Designing a minibinder against a bacterial TPM domain-containing protein

The target is a TPM domain-containing protein from Bacteria, possibly one domain of it, with the sequence: MGVILTFLVLSATPTDWDVARDALREMFQGFNGLDSVKSVVIYDTRYSSDDAGYLVRSELSHVLEDKGIAVYFAAPLGSEPETEVRYLVNEMRVVHKKSYRQLLLGRKMIERWVQADIEITVLRDNMVVSQKRLTTEKKSTFPESDLDLVRSPFTQEYYSSSSAGSLWEPLIVTAVVGALIYLFYSPKSQ

The starting minibinder has the sequence: SRTLKIERQIFDTKFELKKTRFNIKHIEKNPNRGEPKFQEALARHRAEEARLERRLAELEAQLQ

The predicted pose of the binder on its target:
Amino acid sequence: MGVILTFLVLSATPTDWDVARDALREMFQGFNGLDSVKSVVIYDTRYSSDDAGYLVRSELSHVLEDKGIAVYFAAPLGSEPETEVRYLVNEMRVVHKKSYRQLLLGRKMIERWVQADIEITVLRDNMVVSQKRLTTEKKSTFPESDLDLVRSPFTQEYYSSSSAGSLWEPLIVTAVVGALIYLFYSPKSQ
Amino acid sequence: SRTLKIERQIFDTKFELKKTRFNIKHIEKNPNRGEPKFQEALARHRAEEARLERRLAELEAQLQ
């Protein structure tokens, strides 16, 4: 039984859920605004995408608990939490940017990018003590034949299936991605 | 605050269940779902759904 499960895990293409989770987890691990805090209450702000908001809340909670911080979603009755954390999802999506064939084998591959932009506000005694905007962009590839195994509610596709009938949509996405890369992943940080 | 910890675990379980059901739905829509890799993924997700449903029931019982 363990050999079969290991084989299936090793051969499975990560879903857009999986790559988004991993990118968020890595991004939140770099957040250190709560190093001395014992517990927090995280408030759900559920805007533009319920699934993306749930993923962000889940991964933020996971990272904070890994750091030894007790995480709650509501204050205990009759008390104020030591620290409140609020988050705003400015962007959370997985972009399937292009489809291409590998060299000699000719298998079609899809290039996908996780793009996230999350604002985190930390409050203590109802005063903002930290506010940071966290961004990440992570690239991965997978076989086109696995497309229907990997899709998520926050997947966006910008490759040949569109027939490129409208250039403005890919241009807008490219401009947003390029601006994020330029602003947050400056070439001089090599 | 055991009750609040259980409520958080319920949230996590419900979210994982939502993800699993999304995956099942999208594989079931695929015309090529008869292929072995889709059937293996479906079996895996359906087993995970059953596990999460049992976990959710256990957590909800603890809250009462």
């Amino acid at each position: 039984m363990g050999v079969i499960l290991t084989f299936l895990v090793l051969s499975a293409t990560p879903t857009d859920w999986d790559v988004a989770r991993d990118a968020l987890r890595e991004m939140f691990q770099g957040f250190n605004g709560l190093d001395s805090v014992k517990s927090v209450v995280i408030y759900d702000t559920r805007y533009s995408s319920d699934d993306a908001g749930y993923l962000v809340r889940s991964e933020l909670s996971h990272v904070l608990e890994d750091k030894g911080i007790a995480v709650y979603f509501a204050a205990p009755l009759g008390s104020e939490p030591e620290t409140e954390v609020r988050y705003l999802v400015n962007e959370m999506r997985v972009v399937h940017k292009k489809s291409y064939r590998q060299l000699l084998l000719g298998r079609k591959m899809i290039e996908r990018w996780v793009q996230a932009d999350i604002e985190i506000t930390v409050l203590r005694d109802n005063m903002v003590v930290s506010q940071k905007r966290l961004t990440t962009e992570k690239k991965s590839t997978f076989p086109e034949s696995d497309l229907d195994l990997v899709r998520s509610p926050f997947t966006q596709e910008y490759y040949s299936s569109s027939s490129a009938g409208s250039l403005w949509e890919p241009l807008i996405v490219t401009a947003v991605v390029g601006a994020l890369i330029y602003l947050f992943y400056s070439p001089k940080s090599q | 605050s055991r009750t609040l910890k259980i409520e958080r675990q319920i949230f996590d379980t419900k979210f994982e269940l939502k993800k699993t059901r999304f995956n099942i739905k999208h594989i079931e829509k695929n015309p090529n779902r008869g292929e072995p890799k889709f059937q293996e993924a479906l079996a895996r997700h359906r087993a995970e759904e059953a596990r999460l449903e049992r976990r959710l029931a256990e957590l909800e019982a603890q809250l009462q």

Every structure and every effect on binding described here comes from computer prediction rather than measurement.

1. What happens with leucine in place of Asn23, in the binder's first helix? Prediction: the variant is superior by the score to the starting design. Asparagine hydrogen-bonds to the target's Trp17, whereas leucine rests against the target's Thr15. The binder's Lys19 gains a salt bridge to target Asp18, though it also nears the like-charged target Arg21. Binder Lys18 now packs against target Asp51, and binder Phe22 leaves Trp17. Nonpolar contact, with these adjustments, seems worth more than the hydrogen bond. This variant becomes the parent sequence, the best so far and the basis for further mutation.

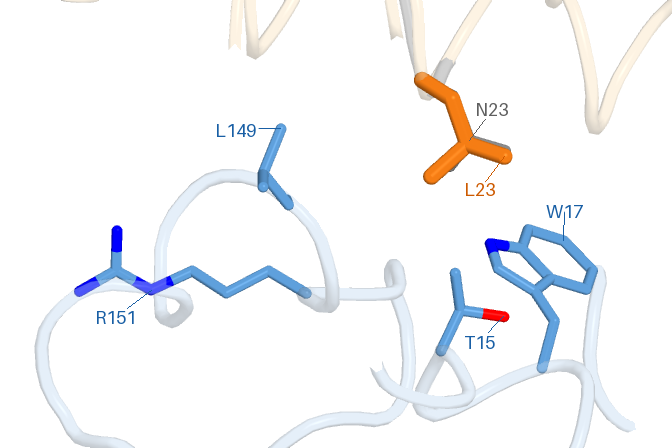
Leucine in place of Asn23 near target Thr15 and Trp17, with the old side chain gray, the new one orange and target residues blue. Only one of the repeated predictions is pictured each time, with dashes for its possible hydrogen bonds; the text follows the consensus of the predictions, so the two can differ.

2. How does the binder fare with aspartate in place of Leu23? Prediction: by the score it is inferior, so leucine stays. The hydrogen bond to target Trp17 returns, as does binder Phe22's contact with that ring. Gone are the contact with target Thr15, binder Lys18's packing on target Asp51 and binder Lys19's bridge to target Asp18. Both polar residues trail leucine, perhaps because one hydrogen bond does not repay the cost of shedding water here.

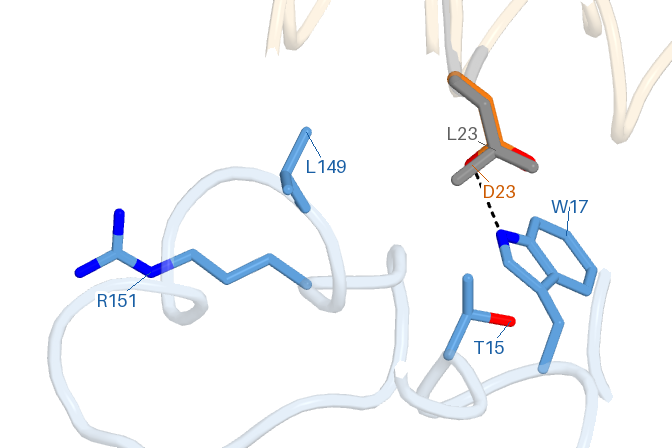
Aspartate in place of Leu23, with target Thr15 and Trp17.

3. What about histidine in place of Lys5, early in the first helix? Prediction: the score is essentially unchanged, and the mutation is not kept. Lysine only grazes the target's Tyr72, and histidine makes no lasting contact. There is apparently little interaction here to lose.

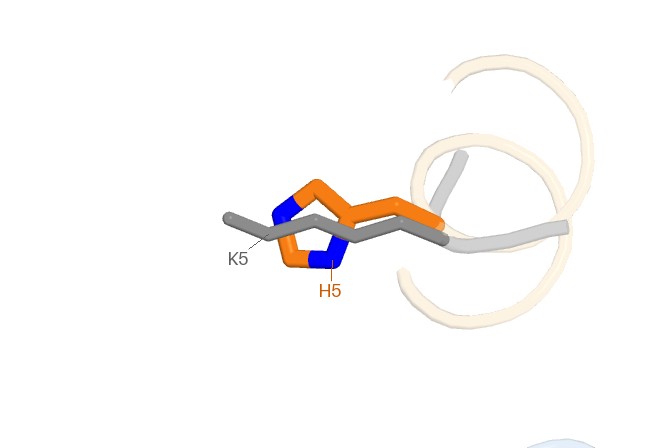
Histidine in place of Lys5, with no target residue close enough to be drawn.

4. What follows from leucine in place of Phe22, also in the first helix? Prediction: this variant is inferior by the score and is set aside. Phenylalanine lies across the target's loop residues Arg151, Ser152 and Pro153, while leucine reaches only the proline. Binder Lys18 also loses its packing on target Asp51, and binder Lys19 its bridge to target Asp18. Being hydrophobic is probably not enough, since covering this loop seems to take a broad ring.

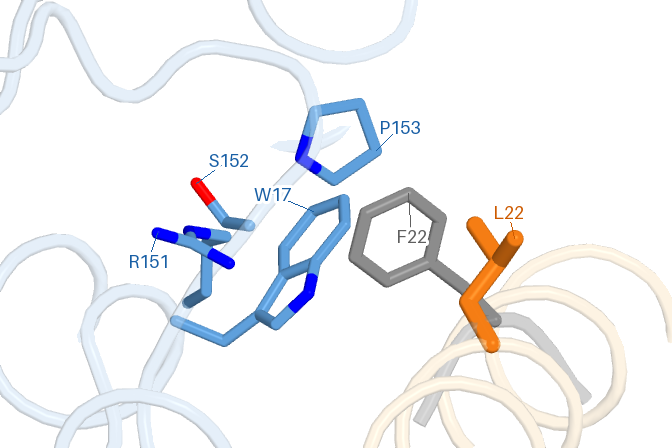
Leucine in place of Phe22, with target Arg151, Ser152 and Pro153.

5. How does methionine in place of Lys5 compare? Prediction: it scores about level with the parent sequence, which stands. The faint touch on target Tyr72 disappears, and binder Lys18 stops packing on target Asp51. With lysine, histidine and methionine performing alike, position 5 appears to contribute little.

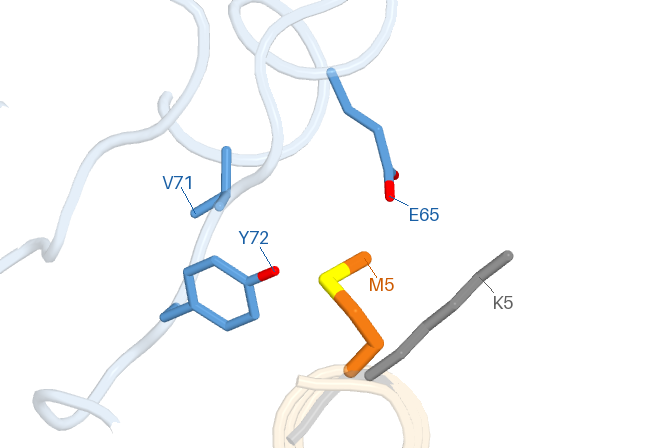
Methionine in place of Lys5, with target Glu65, Val71 and Tyr72.

6. What comes of tryptophan in place of Phe38, in the binder's second helix? Prediction: the score marks it as inferior, and phenylalanine remains. The original ring contacts both Asp148 and Leu149 of the target, but tryptophan keeps only Leu149. Next door, binder Lys37 loses its hydrogen bond to the backbone of target Ser145. The larger ring may fit this spot poorly and unsettle its neighbor.

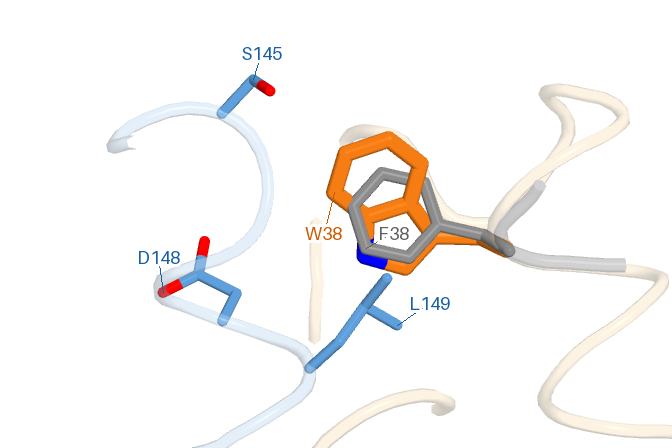
Tryptophan in place of Phe38, with target Ser145, Asp148 and Leu149.

7. Where does arginine in place of Phe22 leave the design? Prediction: far inferior by the score, so it is dropped. Arginine forms a salt bridge with target Asp51 but gives up all the packing on target Arg151, Ser152 and Pro153. Binder His26 gains a hydrogen bond to the backbone of target Asp148, while binder Lys18 loses its packing on Asp51. As with leucine, uncovering the loop is the likely cost, and the new polar contacts do not make up for it.

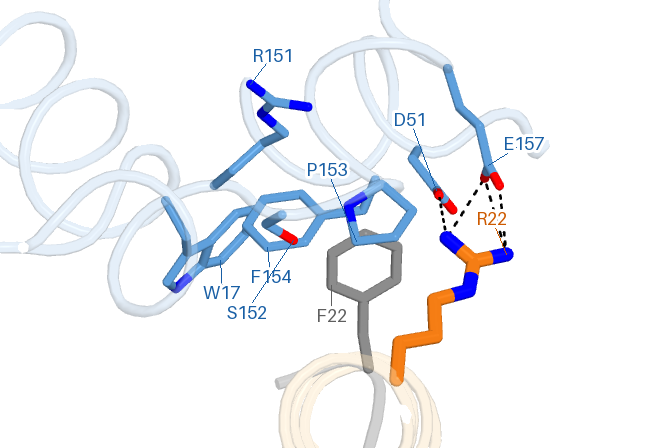
Arginine in place of Phe22, with target Asp51, Arg151, Ser152 and Pro153.

8. What is the effect of arginine in place of Lys18, midway along the first helix? Prediction: the result is superior by the score and becomes the parent sequence. Both residues form a salt bridge with target Asp51, but lysine packs against that aspartate, whereas arginine packs against target Tyr54. Binder Phe22 also regains contact with target Trp17. Arginine's flat, charged end plausibly suits a site offering both an acid and an aromatic ring.

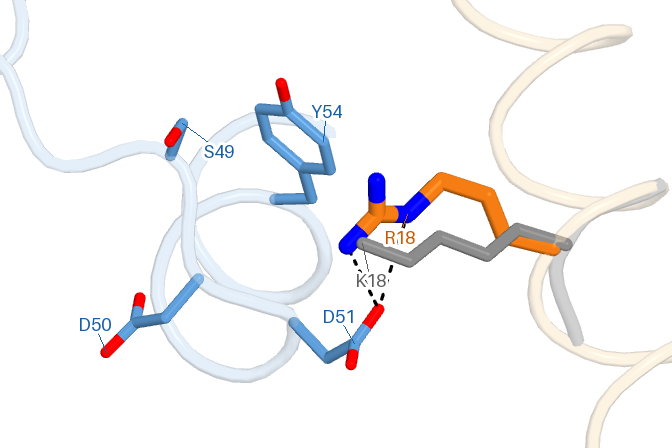
Arginine in place of Lys18, with target Asp51 and Tyr54.

9. And with phenylalanine in place of Arg18? Prediction: the variant is inferior by the score, and arginine is retained. The ring settles against target Trp17 and Asp51, at the expense of the salt bridge and the contact with target Tyr54. A nonpolar ring cannot pair with the aspartate's charge, which suggests that this position benefits from a positive side chain.

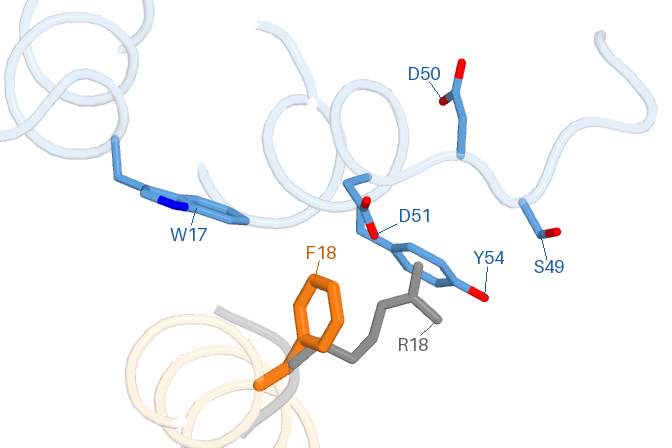
Phenylalanine in place of Arg18, with target Trp17, Asp51 and Tyr54.

10. What does glutamine in place of Lys29, late in the first helix, do? Prediction: the score hardly moves, and the parent sequence is unchanged. Neither side chain holds a stable contact with the target, so exchanging one water-friendly residue for another presumably leaves the interface much as it is.

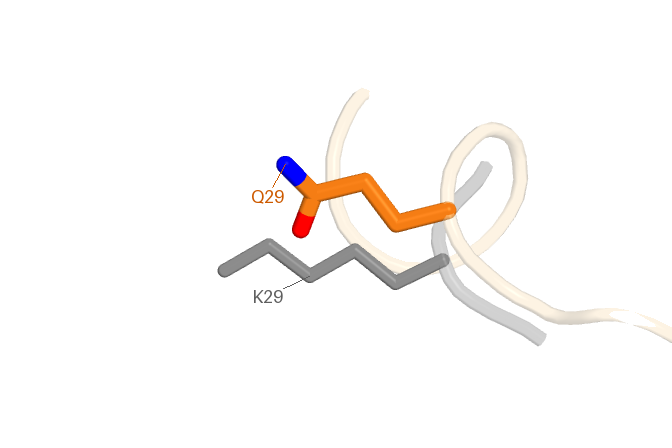
Glutamine in place of Lys29, with no target residue near enough to be shown.

11. How does glutamine in place of Ala41, in the second helix, turn out? Prediction: the two sequences are comparable by the score, and alanine stays. Alanine just brushes target Leu149, and the longer glutamine packs against it. Meanwhile binder Leu23 loses contact with target Thr15. The gain and the loss may cancel, or both may be minor.

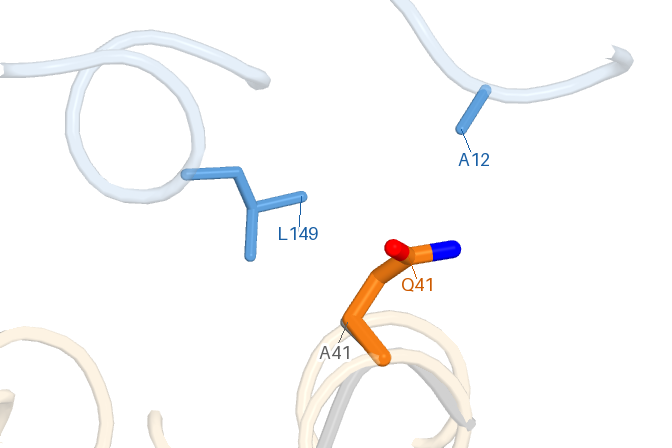
Glutamine in place of Ala41, with target Ala12 and Leu149.

12. What results from tryptophan in place of Phe15, in the first helix? Prediction: by the score, this variant is inferior and is not carried forward. Phenylalanine sits among the target's Trp17, Tyr54, Leu55 and Ser58. Tryptophan keeps the first three and exchanges Ser58 for target Asp51. The double ring may be too bulky for this largely hydrophobic site, or may sit poorly against the acid.

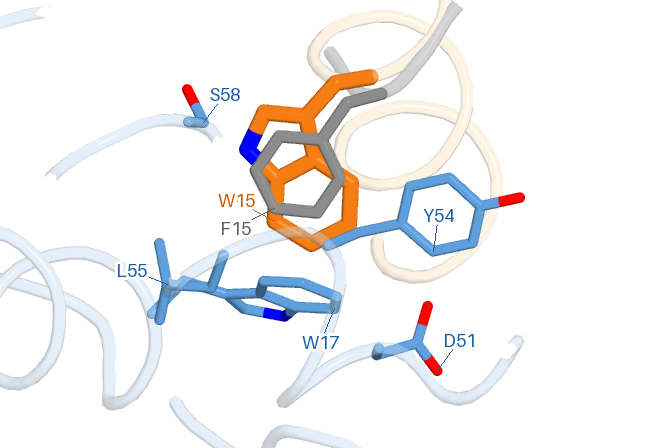
Tryptophan in place of Phe15, with target Trp17, Asp51, Tyr54, Leu55 and Ser58.

13. What about aspartate in place of Phe11, one helical turn earlier? Prediction: it is on a par with the parent sequence by the score, and is not adopted. Phenylalanine packs against target Tyr54, Arg57 and Phe73. Aspartate loses Tyr54 but still touches Phe73 and forms a salt bridge with Arg57, while binder Asp12 gains a hydrogen bond to target His62. Polar interactions seem to compensate for the missing ring.

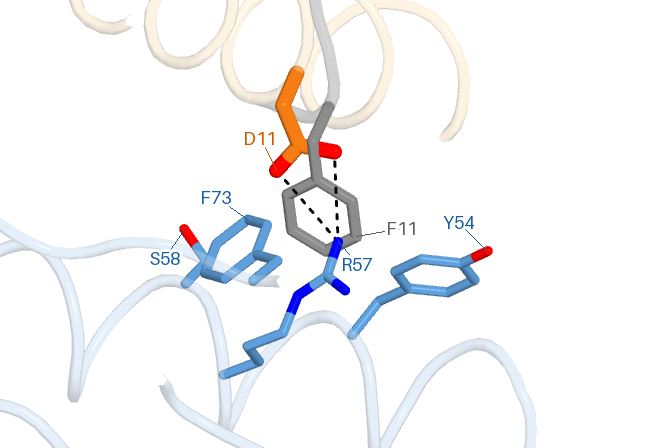
Aspartate in place of Phe11, with target Tyr54, Arg57 and Phe73.

14. How does the design respond to phenylalanine in place of Ile27, in the first helix? Prediction: it is far inferior by the score, so isoleucine remains. Isoleucine nestles against target Leu149. With phenylalanine, the complex cannot be modelled reliably, leaving no new contacts to interpret. The ring might be too large for the space, but that is conjecture.

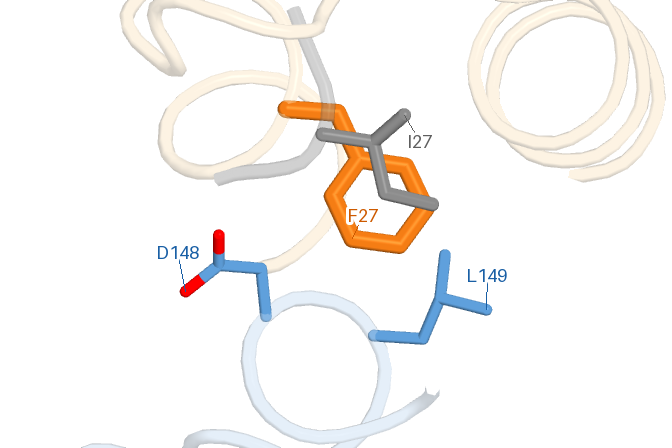
Phenylalanine in place of Ile27, with target Asp148 and Leu149.

15. What changes with methionine in place of Lys19, in the same helix? Prediction: the score shows no real difference, and lysine is kept. Lysine lies on target Trp17 and bridges to target Asp18, but sits near the positive target Arg21. Methionine removes both the attraction and the repulsion, keeps Trp17, and adds target Pro153 and Phe154. Binder Phe15 trades target Trp17 and Ser58 for Asp51, binder Glu16 meets Trp17, and binder Arg18 leaves target Tyr54. These many shifts apparently balance out.

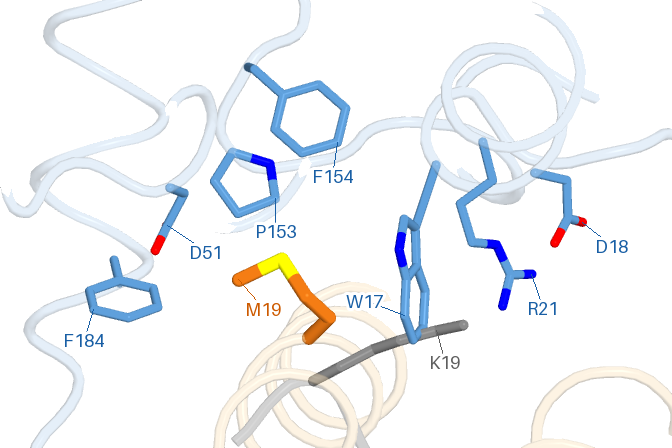
Methionine in place of Lys19, with target Trp17, Asp18, Arg21, Pro153 and Phe154.

16. What is the outcome with leucine in place of Phe15? Prediction: this variant is superior by the score and becomes the parent sequence. Leucine keeps the contacts with target Trp17, Tyr54 and Leu55 but no longer touches target Ser58, which now hydrogen-bonds to binder Asp12. Binder Phe22 loses its contact with Trp17. Leucine leads phenylalanine, which leads tryptophan, so a compact hydrophobic side chain seems to fit best, perhaps by leaving room for the new hydrogen bond.

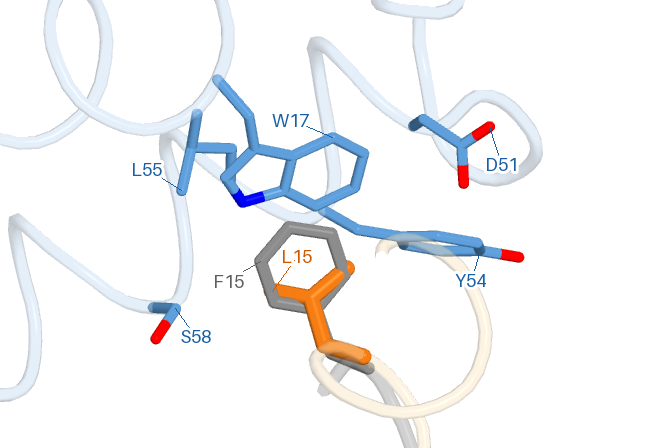
Leucine in place of Phe15, with target Trp17, Tyr54, Leu55 and Ser58.

The best design overall carries leucine in place of Phe15, arginine in place of Lys18 and leucine in place of Asn23. It is far superior by the score to the starting design, and its interface is predicted with confidence. Its sequence is: SRTLKIERQIFDTKLELRKTRFLIKHIEKNPNRGEPKFQEALARHRAEEARLERRLAELEAQLQ

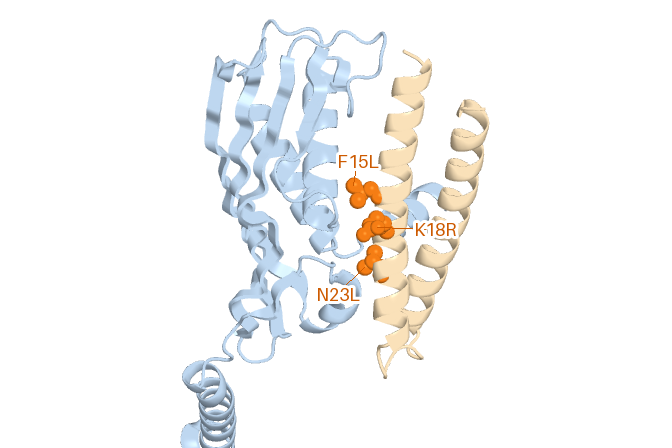
The whole final complex, with the target pale blue, the binder pale orange and the side chains that differ from the start as orange spheres.

What, then, does this target want from a binder? Along the first helix, the predictions favor a compact hydrophobic residue at position 15, against target Trp17, Tyr54 and Leu55, and arginine at 18, engaging target Asp51 and Tyr54. They favor phenylalanine at 22, over the target's Arg151 to Pro153 loop, and leucine at 23, beside target Thr15. Binder Ile27 and, from the second helix, Phe38 are best retained against target Leu149.

Polar contacts complete the modelled interface, although no mutation tests these positions. Binder Arg8 pairs with target Glu65, binder Asp12 with target Ser58 and His62, and binder Glu16 with target Arg21. Further along, binder His26 bonds to target Arg151, binder Asn30 to target Asp148, and binder Lys37 to target Ser145 and Asp146.

Binder positions 5, 29 and 41 tolerate the mutations tried, while 11 and 19 accept either a charged or a hydrophobic residue. The predictions argue against extra bulk at 15, 27 and 38, against removing the ring at 22 or the positive charge at 18, and against small polar residues at 23.